# Side-chain swaps in a nanobody against a Bacteroidaceae winged helix-turn-helix protein

The target was a winged helix-turn-helix domain-containing protein from Bacteroidaceae.

Target sequence: MYKAIIGENAGKVWRFLYGSTNHRSKFNEIKEGTGLSDTELATAIGWLARENKIQIDCEQQKGGDKTLYFYLMLNVYF

Starting nanobody, numbered sequentially along the chain: QVQLVESGGGLVQVGGSLRLSCVVSGSISKLHYIGWYRQAPGKRREMVADIYGNGVKFYAGSVKGRFTISRDNAKKTSYLQMNNVKPEDTGVYYCRLGYGRSYWGQGTQVTVSS

Co-folded model of the target and the binder:
């Protein structure tokens, strides 16, 4: 039951990121764009990370601050 | 509270067209996620199309190329344009708003006749 819901939400996160500039976005942008709650988004991200479909990395912003971004792993070779 | 009302359903001939609307009311600022789902008698509710806050759209394979989802944030309305309808498109069509949780409309019946 819960796995099916998390998988569905992971699909939404994946589709949102696919259409985002550079296939990446910040947590709150993903949340707003998908309409998911914090818990739903966190579990969906965990699902995608478990499947090697997403990575998290830092980008430096103006003013020297670093921000976490969530990236799709579309071009990963096996 | 947030309410969703679907409309535009009815009887349509095979190969014809129909436009469904989902009007959202209540205290929300804009439509980010909107999904259209359908349920035929005796079947599970299935996603037909959805649109995300960044404008990305996705379609189920069975409707891709025939249906178009759109959103008008000024009117807080989503549309599902159904072209070249087939008998298998018969069912109750629901809209789903994602806004921190899911909100569902009561549905509108679409019946495709030969």

All structures and binding outcomes described here were computed, and none was measured experimentally.

## 1. Y52F + R96F

In the starting binder, Y52 in CDR2 lay against target K12, R15, F16 and T34 and hydrogen-bonded to R15, while R96 in CDR3 formed a salt bridge with target E8 near the like-charged K12. Y52F + R96F left predicted binding essentially unchanged, and the starting design remained the running best.

F52 kept the packing and added target G33, suggesting that the ring mattered more than its hydroxyl. F96 only grazed K12, so relief of repulsion may have offset the lost salt bridge. Elsewhere, binder H32 gained contact with target G35, and binder N54 lost its hydrogen bonds to target F16 and S20.

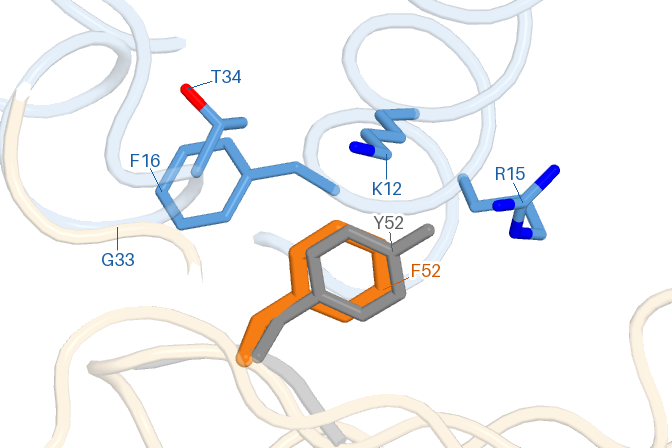
Y52F beside target K12, R15, F16, G33 and T34, with the old side chain gray, the new one orange and target residues blue. In every panel, a dashed line is a polar contact in that particular model; a bond that most other predictions lack is treated as absent in the text.

## 2. N54F + R101V

Binder N54 in CDR2 rested on target F16 and hydrogen-bonded to its backbone and to target S20, whereas R101 in CDR3 merely brushed target G35. N54F + R101V was computed to be highly unfavorable. The variant could not be placed reliably on the target. Phenylalanine cannot replace the amide's hydrogen bonds, a plausible cause, although the swaps were not separated.

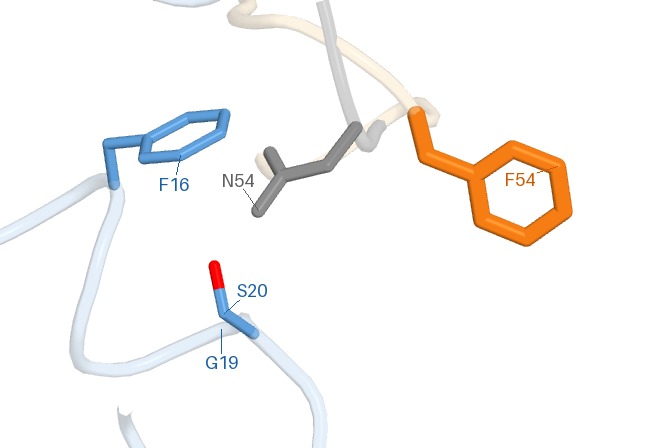
N54F, overlaid on the earlier design's pose, with target F16, G19 and S20.

## 3. Y33R

The swap Y33R replaced a CDR1 tyrosine that packed against target K12 and T34. It was predicted to diminish binding sharply, and no dependable bound structure emerged. Arginine probably cost a flat packing surface while bringing a positive charge close to the target's lysine.

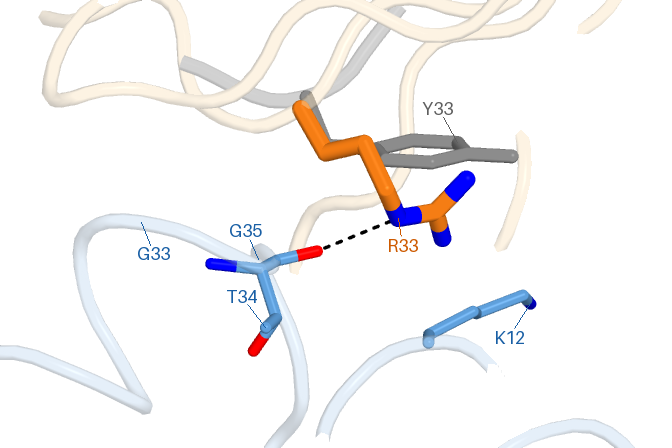
Y33R with target K12, G33, T34 and G35.

## 4. G98P

Binder G98 in CDR3, which made only glancing contact with target G35, became proline. The computed effect was strongly unfavorable, leaving the binding geometry uncertain. Proline adds bulk and restricts the backbone, so it may have prevented a loop shape that glycine allowed.

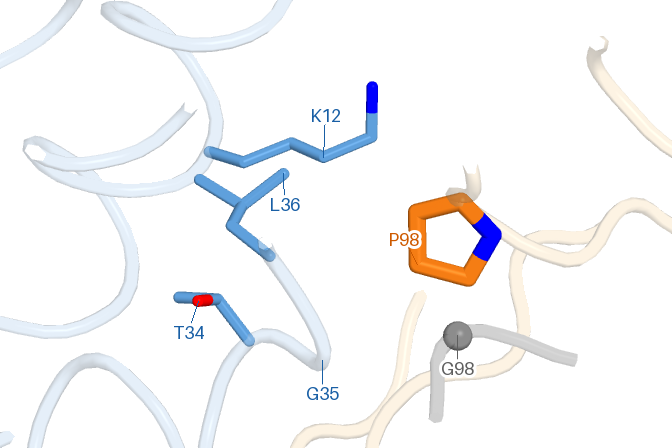
G98P with target K12, T34, G35 and L36.

## 5. G98A

G98A added just a methyl group to the same glycine at the edge of target G35. This was predicted to diminish binding. A98 packed against G35, binder Y33 gained a hydrogen bond to target K12, and binder V56 reached target R15. However, the salt bridges from binder D50 to target R15 and from binder R96 to target E8 disappeared, as did the backbone hydrogen bond from binder Y99 to G35. Even a small side chain here apparently shifted the wider interface.

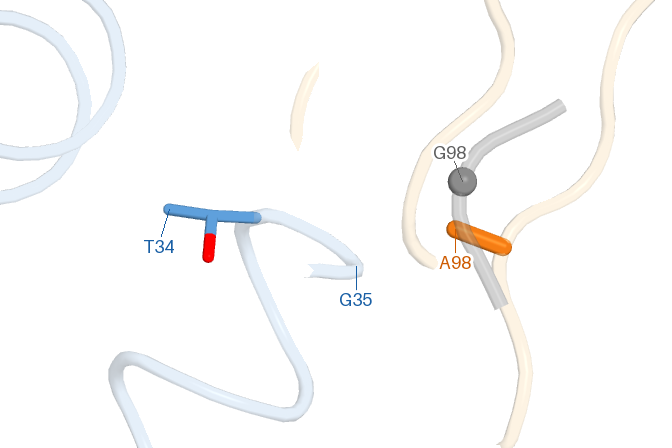
G98A with target T34 and G35.

## 6. V56L + F58Y

In CDR2, V56 sat against target G19 and F58 against target R15. Enlarging both through V56L + F58Y was computed to be very unfavorable. No trustworthy complex was obtained. Crowding against the target helix was one possible explanation, but neither swap could be blamed individually.

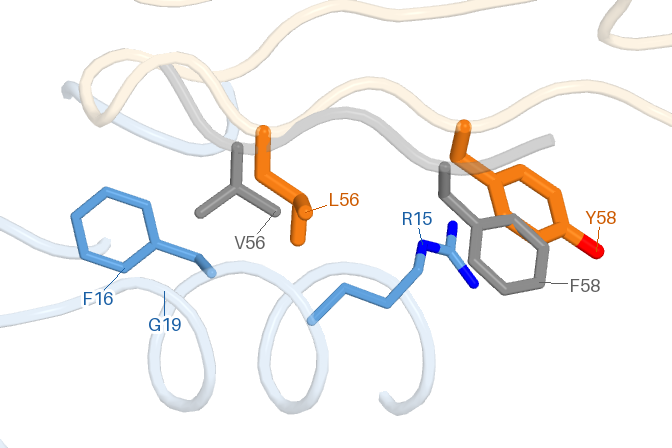
V56L + F58Y with target R15, F16 and G19.

## 7. H32P

Binder H32 in CDR1 leaned on target E32 and hydrogen-bonded to its backbone. H32P was predicted to boost binding, and the variant became the running best. Proline gave up those contacts and settled against target G35. A compact, nonpolar residue may have fitted this glycine-rich stretch of the target better than histidine did, even at the price of a hydrogen bond.

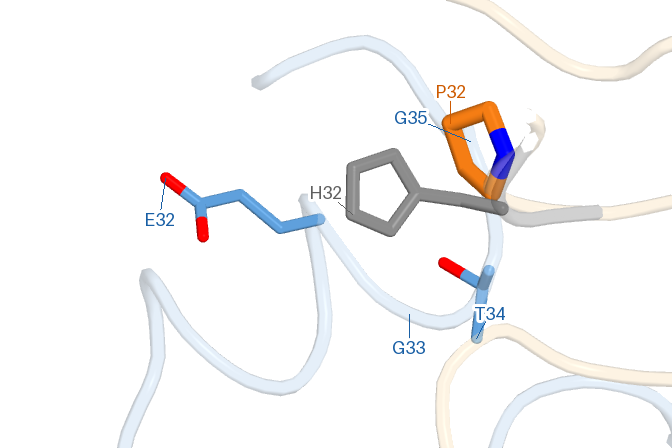
H32P with target E32, G33, T34 and G35.

## 8. G55D + G100N

With H32P in place, G55D + G100N altered two binder glycines: G55 in CDR2 had no consistent target contact, and G100 in CDR3 shared a backbone hydrogen bond with target G35. The pair was computed to be favorable and was carried forward.

N100 preserved the backbone bond and added packing against target S37, while D55 still lacked a steady partner. The added contact offered the more visible explanation, though an indirect contribution from the aspartate could not be excluded.

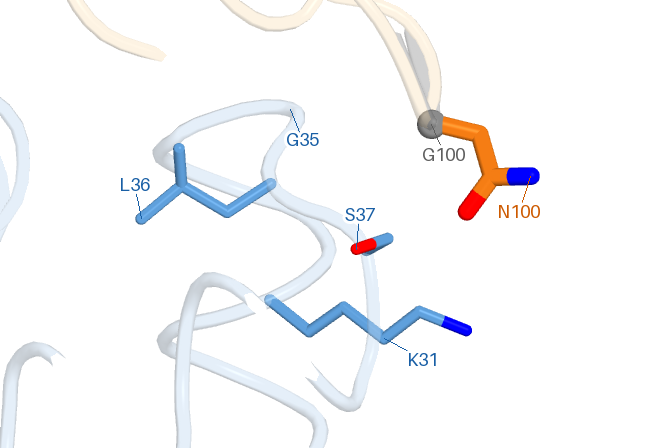
G100N with target K31, G35, L36 and S37.

## 9. Y52R

In the running best, binder Y52 nestled among target K12, R15, F16 and T34. Changing it to arginine was predicted to diminish binding greatly. There was no reliable bound arrangement to inspect, but a positive charge between K12 and R15 would probably be repelled, and the ring's packing surface was gone.

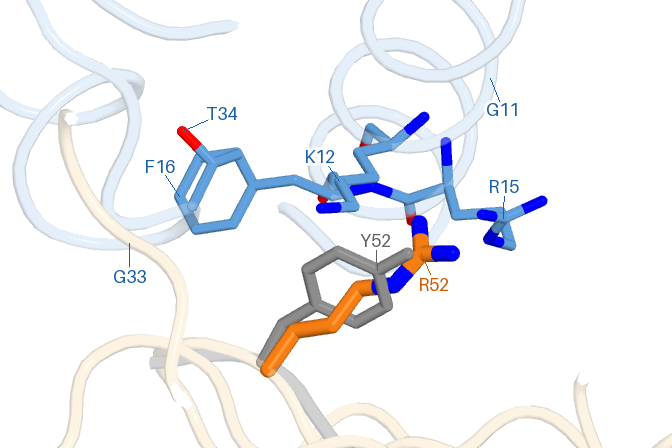
Y52R, superimposed on the earlier design's pose, with target K12, R15, F16 and T34.

## 10. I28V + V56A

I28V + V56A shortened I28 in CDR1, which had no lasting target contact, and V56 in CDR2, which lay on target G19. Together the swaps were predicted to boost binding, and both joined H32P, G55D and G100N in the running best.

V28 made no steady contact either, and A56 only skimmed target R15 and G19, so the contacts did not explain the gain. A smaller residue at 56 might have eased the approach to the helix, but its effect was not isolated.

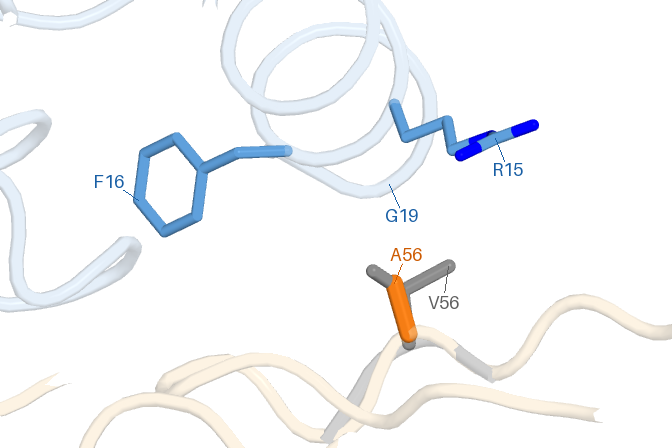
V56A with target R15, F16 and G19.

## 11. P32L + Y33P

The CDR1 neighbors P32, against target G35, and Y33, against target K12 and T34, became leucine and proline respectively. This combination was computed to be severely unfavorable, with no credible placement of the binder. Loss of the tyrosine ring would fit trial 3, although the larger leucine or the relocated proline could also have distorted the loop.

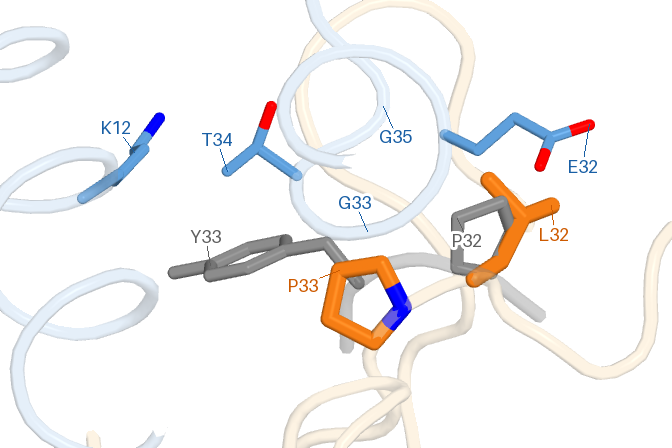
P32L + Y33P with target K12, E32, G33, T34 and G35.

## 12. G53Y + F58Y

Binder G53 in CDR2 formed a backbone hydrogen bond with target G33, and binder F58 now contacted target Y18 as well as R15. Placing tyrosine at both positions was predicted to diminish binding.

Y53 kept the backbone bond and packed against G33. Y58 stayed on R15 and hydrogen-bonded to its backbone but lost Y18, while binder Y52 regained its hydrogen bond to R15. The lost aromatic contact, or strain from replacing glycine, may have outweighed the new bonds.

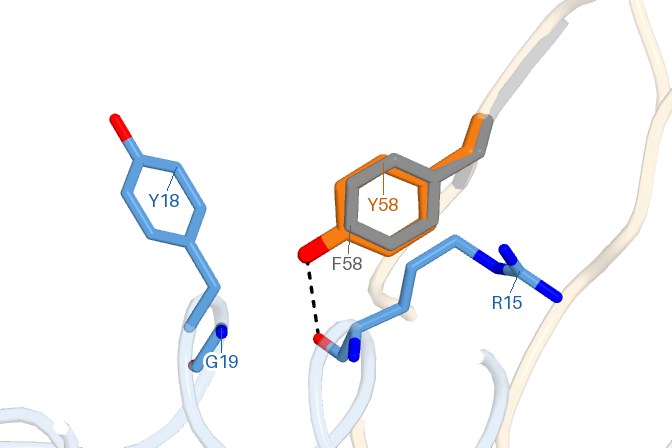
F58Y with target R15, Y18 and G19.

## 13. Y52M + F58W

Y52M + F58W changed both CDR2 rings beside target R15, of which Y52 also touched target K12, F16 and T34, and F58 target Y18. The result was computed to be markedly unfavorable, and the complex could not be modelled with confidence. Flexible methionine may have filled the tyrosine's place poorly, tryptophan may have been too large, or both.

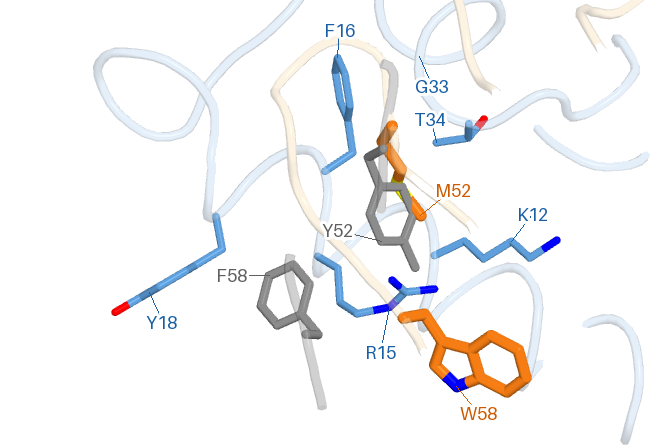
Y52M + F58W with target K12, R15, F16, Y18, G33 and T34.

## 14. Y33I + A56I

Isoleucine replaced both binder Y33, which rested on target K12 and T34, and binder A56, which lightly touched target R15 and G19. The swaps were predicted to diminish binding steeply and gave no dependable structure. Either could have been responsible, since earlier variants that removed the ring at 33 or enlarged residue 56 had also fared badly.

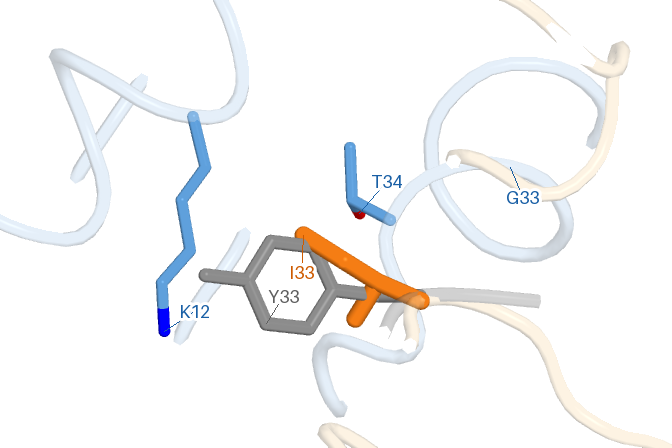
Y33I with target K12, G33 and T34.

## 15. N54K + Y99L

Binder N54 still packed against target F16 and hydrogen-bonded to its backbone and to target S20, while Y99 in CDR3 by now scarcely reached target G35. N54K + Y99L was computed to be strongly unfavorable. The binder's position was left unresolved. As in trial 2, losing the short amide was a likely cause, but a second swap again prevented firm attribution.

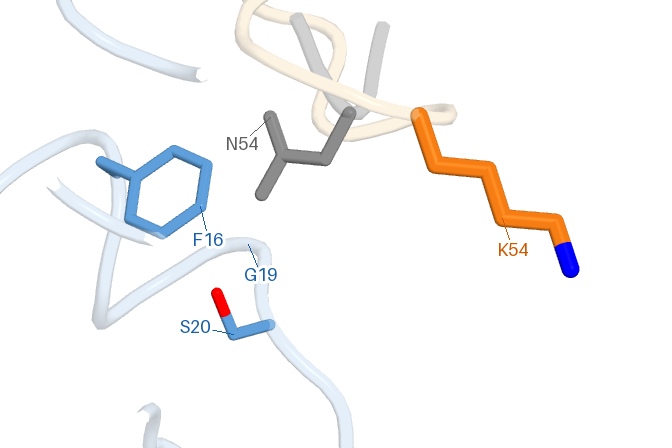
N54K with target F16, G19 and S20.

## 16. Y52D

Y52D put an aspartate where the binder's tyrosine had met target K12, R15, F16 and T34. This single swap was predicted to diminish binding drastically, and no convincing complex formed in the model. Although a negative charge might complement K12 and R15, neither charge had now been tolerated at 52. The site appeared to need nonpolar bulk against F16 and the hydrocarbon stems of those basic residues.

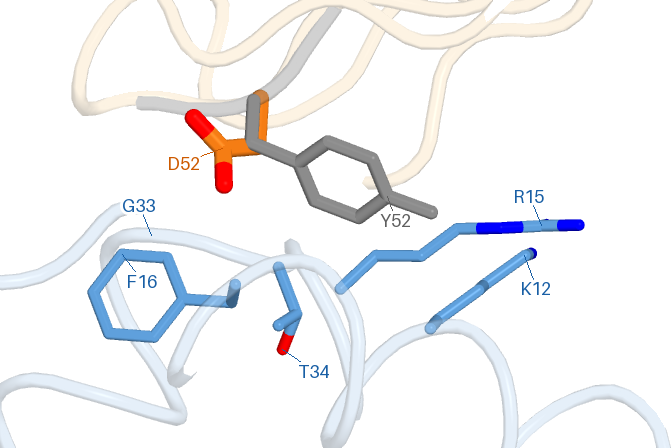
Y52D, laid onto the earlier design's pose, with target K12, R15, F16, G33 and T34.

## 17. F58E + G98S

Binder F58 lay against target R15 and Y18, and binder G98 grazed target T34 and G35. Their replacement by glutamate and serine was computed to be highly unfavorable. New contacts could not be assigned reliably. Glutamate removed an aromatic surface, and serine added a side chain where even alanine had been costly, so both may have contributed.

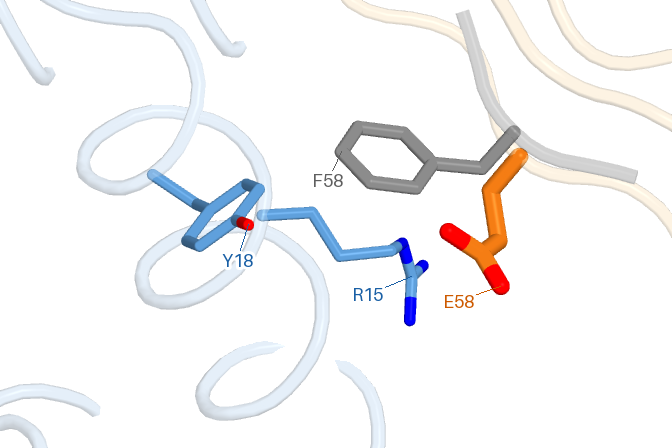
F58E with target R15 and Y18.

## 18. D50E + Y52L

D50E + Y52L lengthened the CDR2 aspartate that formed a salt bridge with target R15 and replaced the ring lying on target K12, R15, F16 and T34. The pair was predicted to diminish binding.

E50 kept the salt bridge and added packing against R15, and L52 touched the same residues as tyrosine had. The contacts therefore did not account for the decline. Leucine may have matched the surface less closely than a flat ring, or the longer glutamate may have been strained.

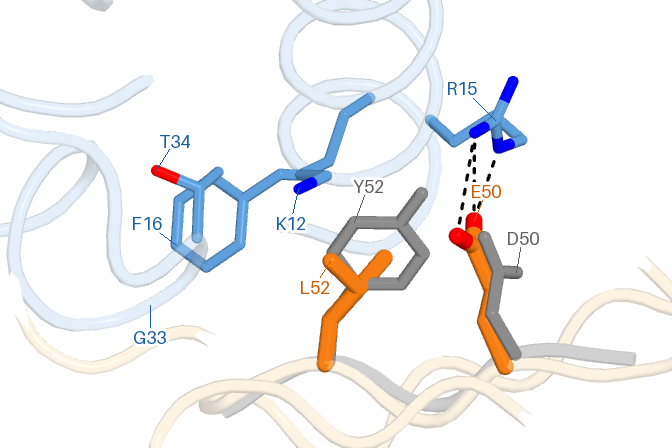
D50E + Y52L with target K12, R15, F16, G33 and T34.

## 19. P32A

Binder P32, which sat against target G35, was swapped for alanine. The change was computed to be roughly neutral, and the running best kept its proline. A32 packed against target G33 instead, and binder Y52 recovered its hydrogen bond to target R15. The earlier benefit of H32P thus probably owed more to a compact side chain than to proline's rigidity.

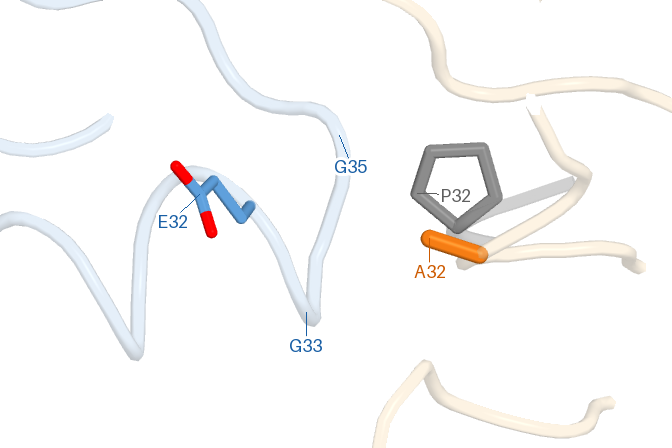
P32A with target E32, G33 and G35.

## The final design and what the predictions favored

The best design overall came from trial 10 and carried I28V + H32P + G55D + V56A + G100N. Together these swaps were predicted to boost binding greatly over the start, and the interface was modelled with confidence.

Final sequence: QVQLVESGGGLVQVGGSLRLSCVVSGSVSKLPYIGWYRQAPGKRREMVADIYGNDAKFYAGSVKGRFTISRDNAKKTSYLQMNNVKPEDTGVYYCRLGYNRSYWGQGTQVTVSS

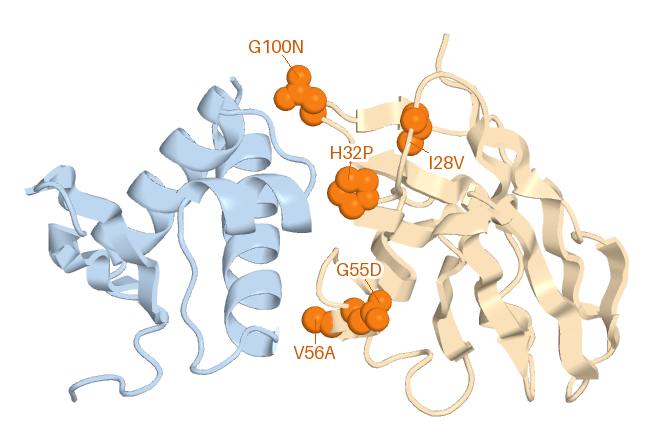
The whole final complex, with the target pale blue, the binder pale orange and side chains that differ from the start as orange spheres.

The predictions favored an aromatic center on the binder: Y33 against target K12 and T34, Y52 against target K12, R15, F16 and T34, and F58 against target R15 and Y18. Phenylalanine also appeared acceptable at 52, whereas charged residues there and arginine at 33 were strongly disfavored. The case for F58 rested only on paired swaps.

Polar contacts surrounded these rings. Binder D50 paired with target R15, binder N54 hydrogen-bonded to target F16 and S20, and the backbones of binder G53 and N100 bonded to target G33 and G35 respectively, with N100 also reaching target S37. The favored designs kept aspartate at 50, glycine at 53 and asparagine at 54, although none was tested alone. The salt bridge from binder R96 to target E8 seemed more dispensable.

Elsewhere on the binder, the predictions favored small residues: proline or alanine at 32, glycine at 98 and, less certainly, alanine at 56. They argued against adding bulk at 56 or 98, and against trading a well-packed ring for a charge simply because the nearby target residues were basic.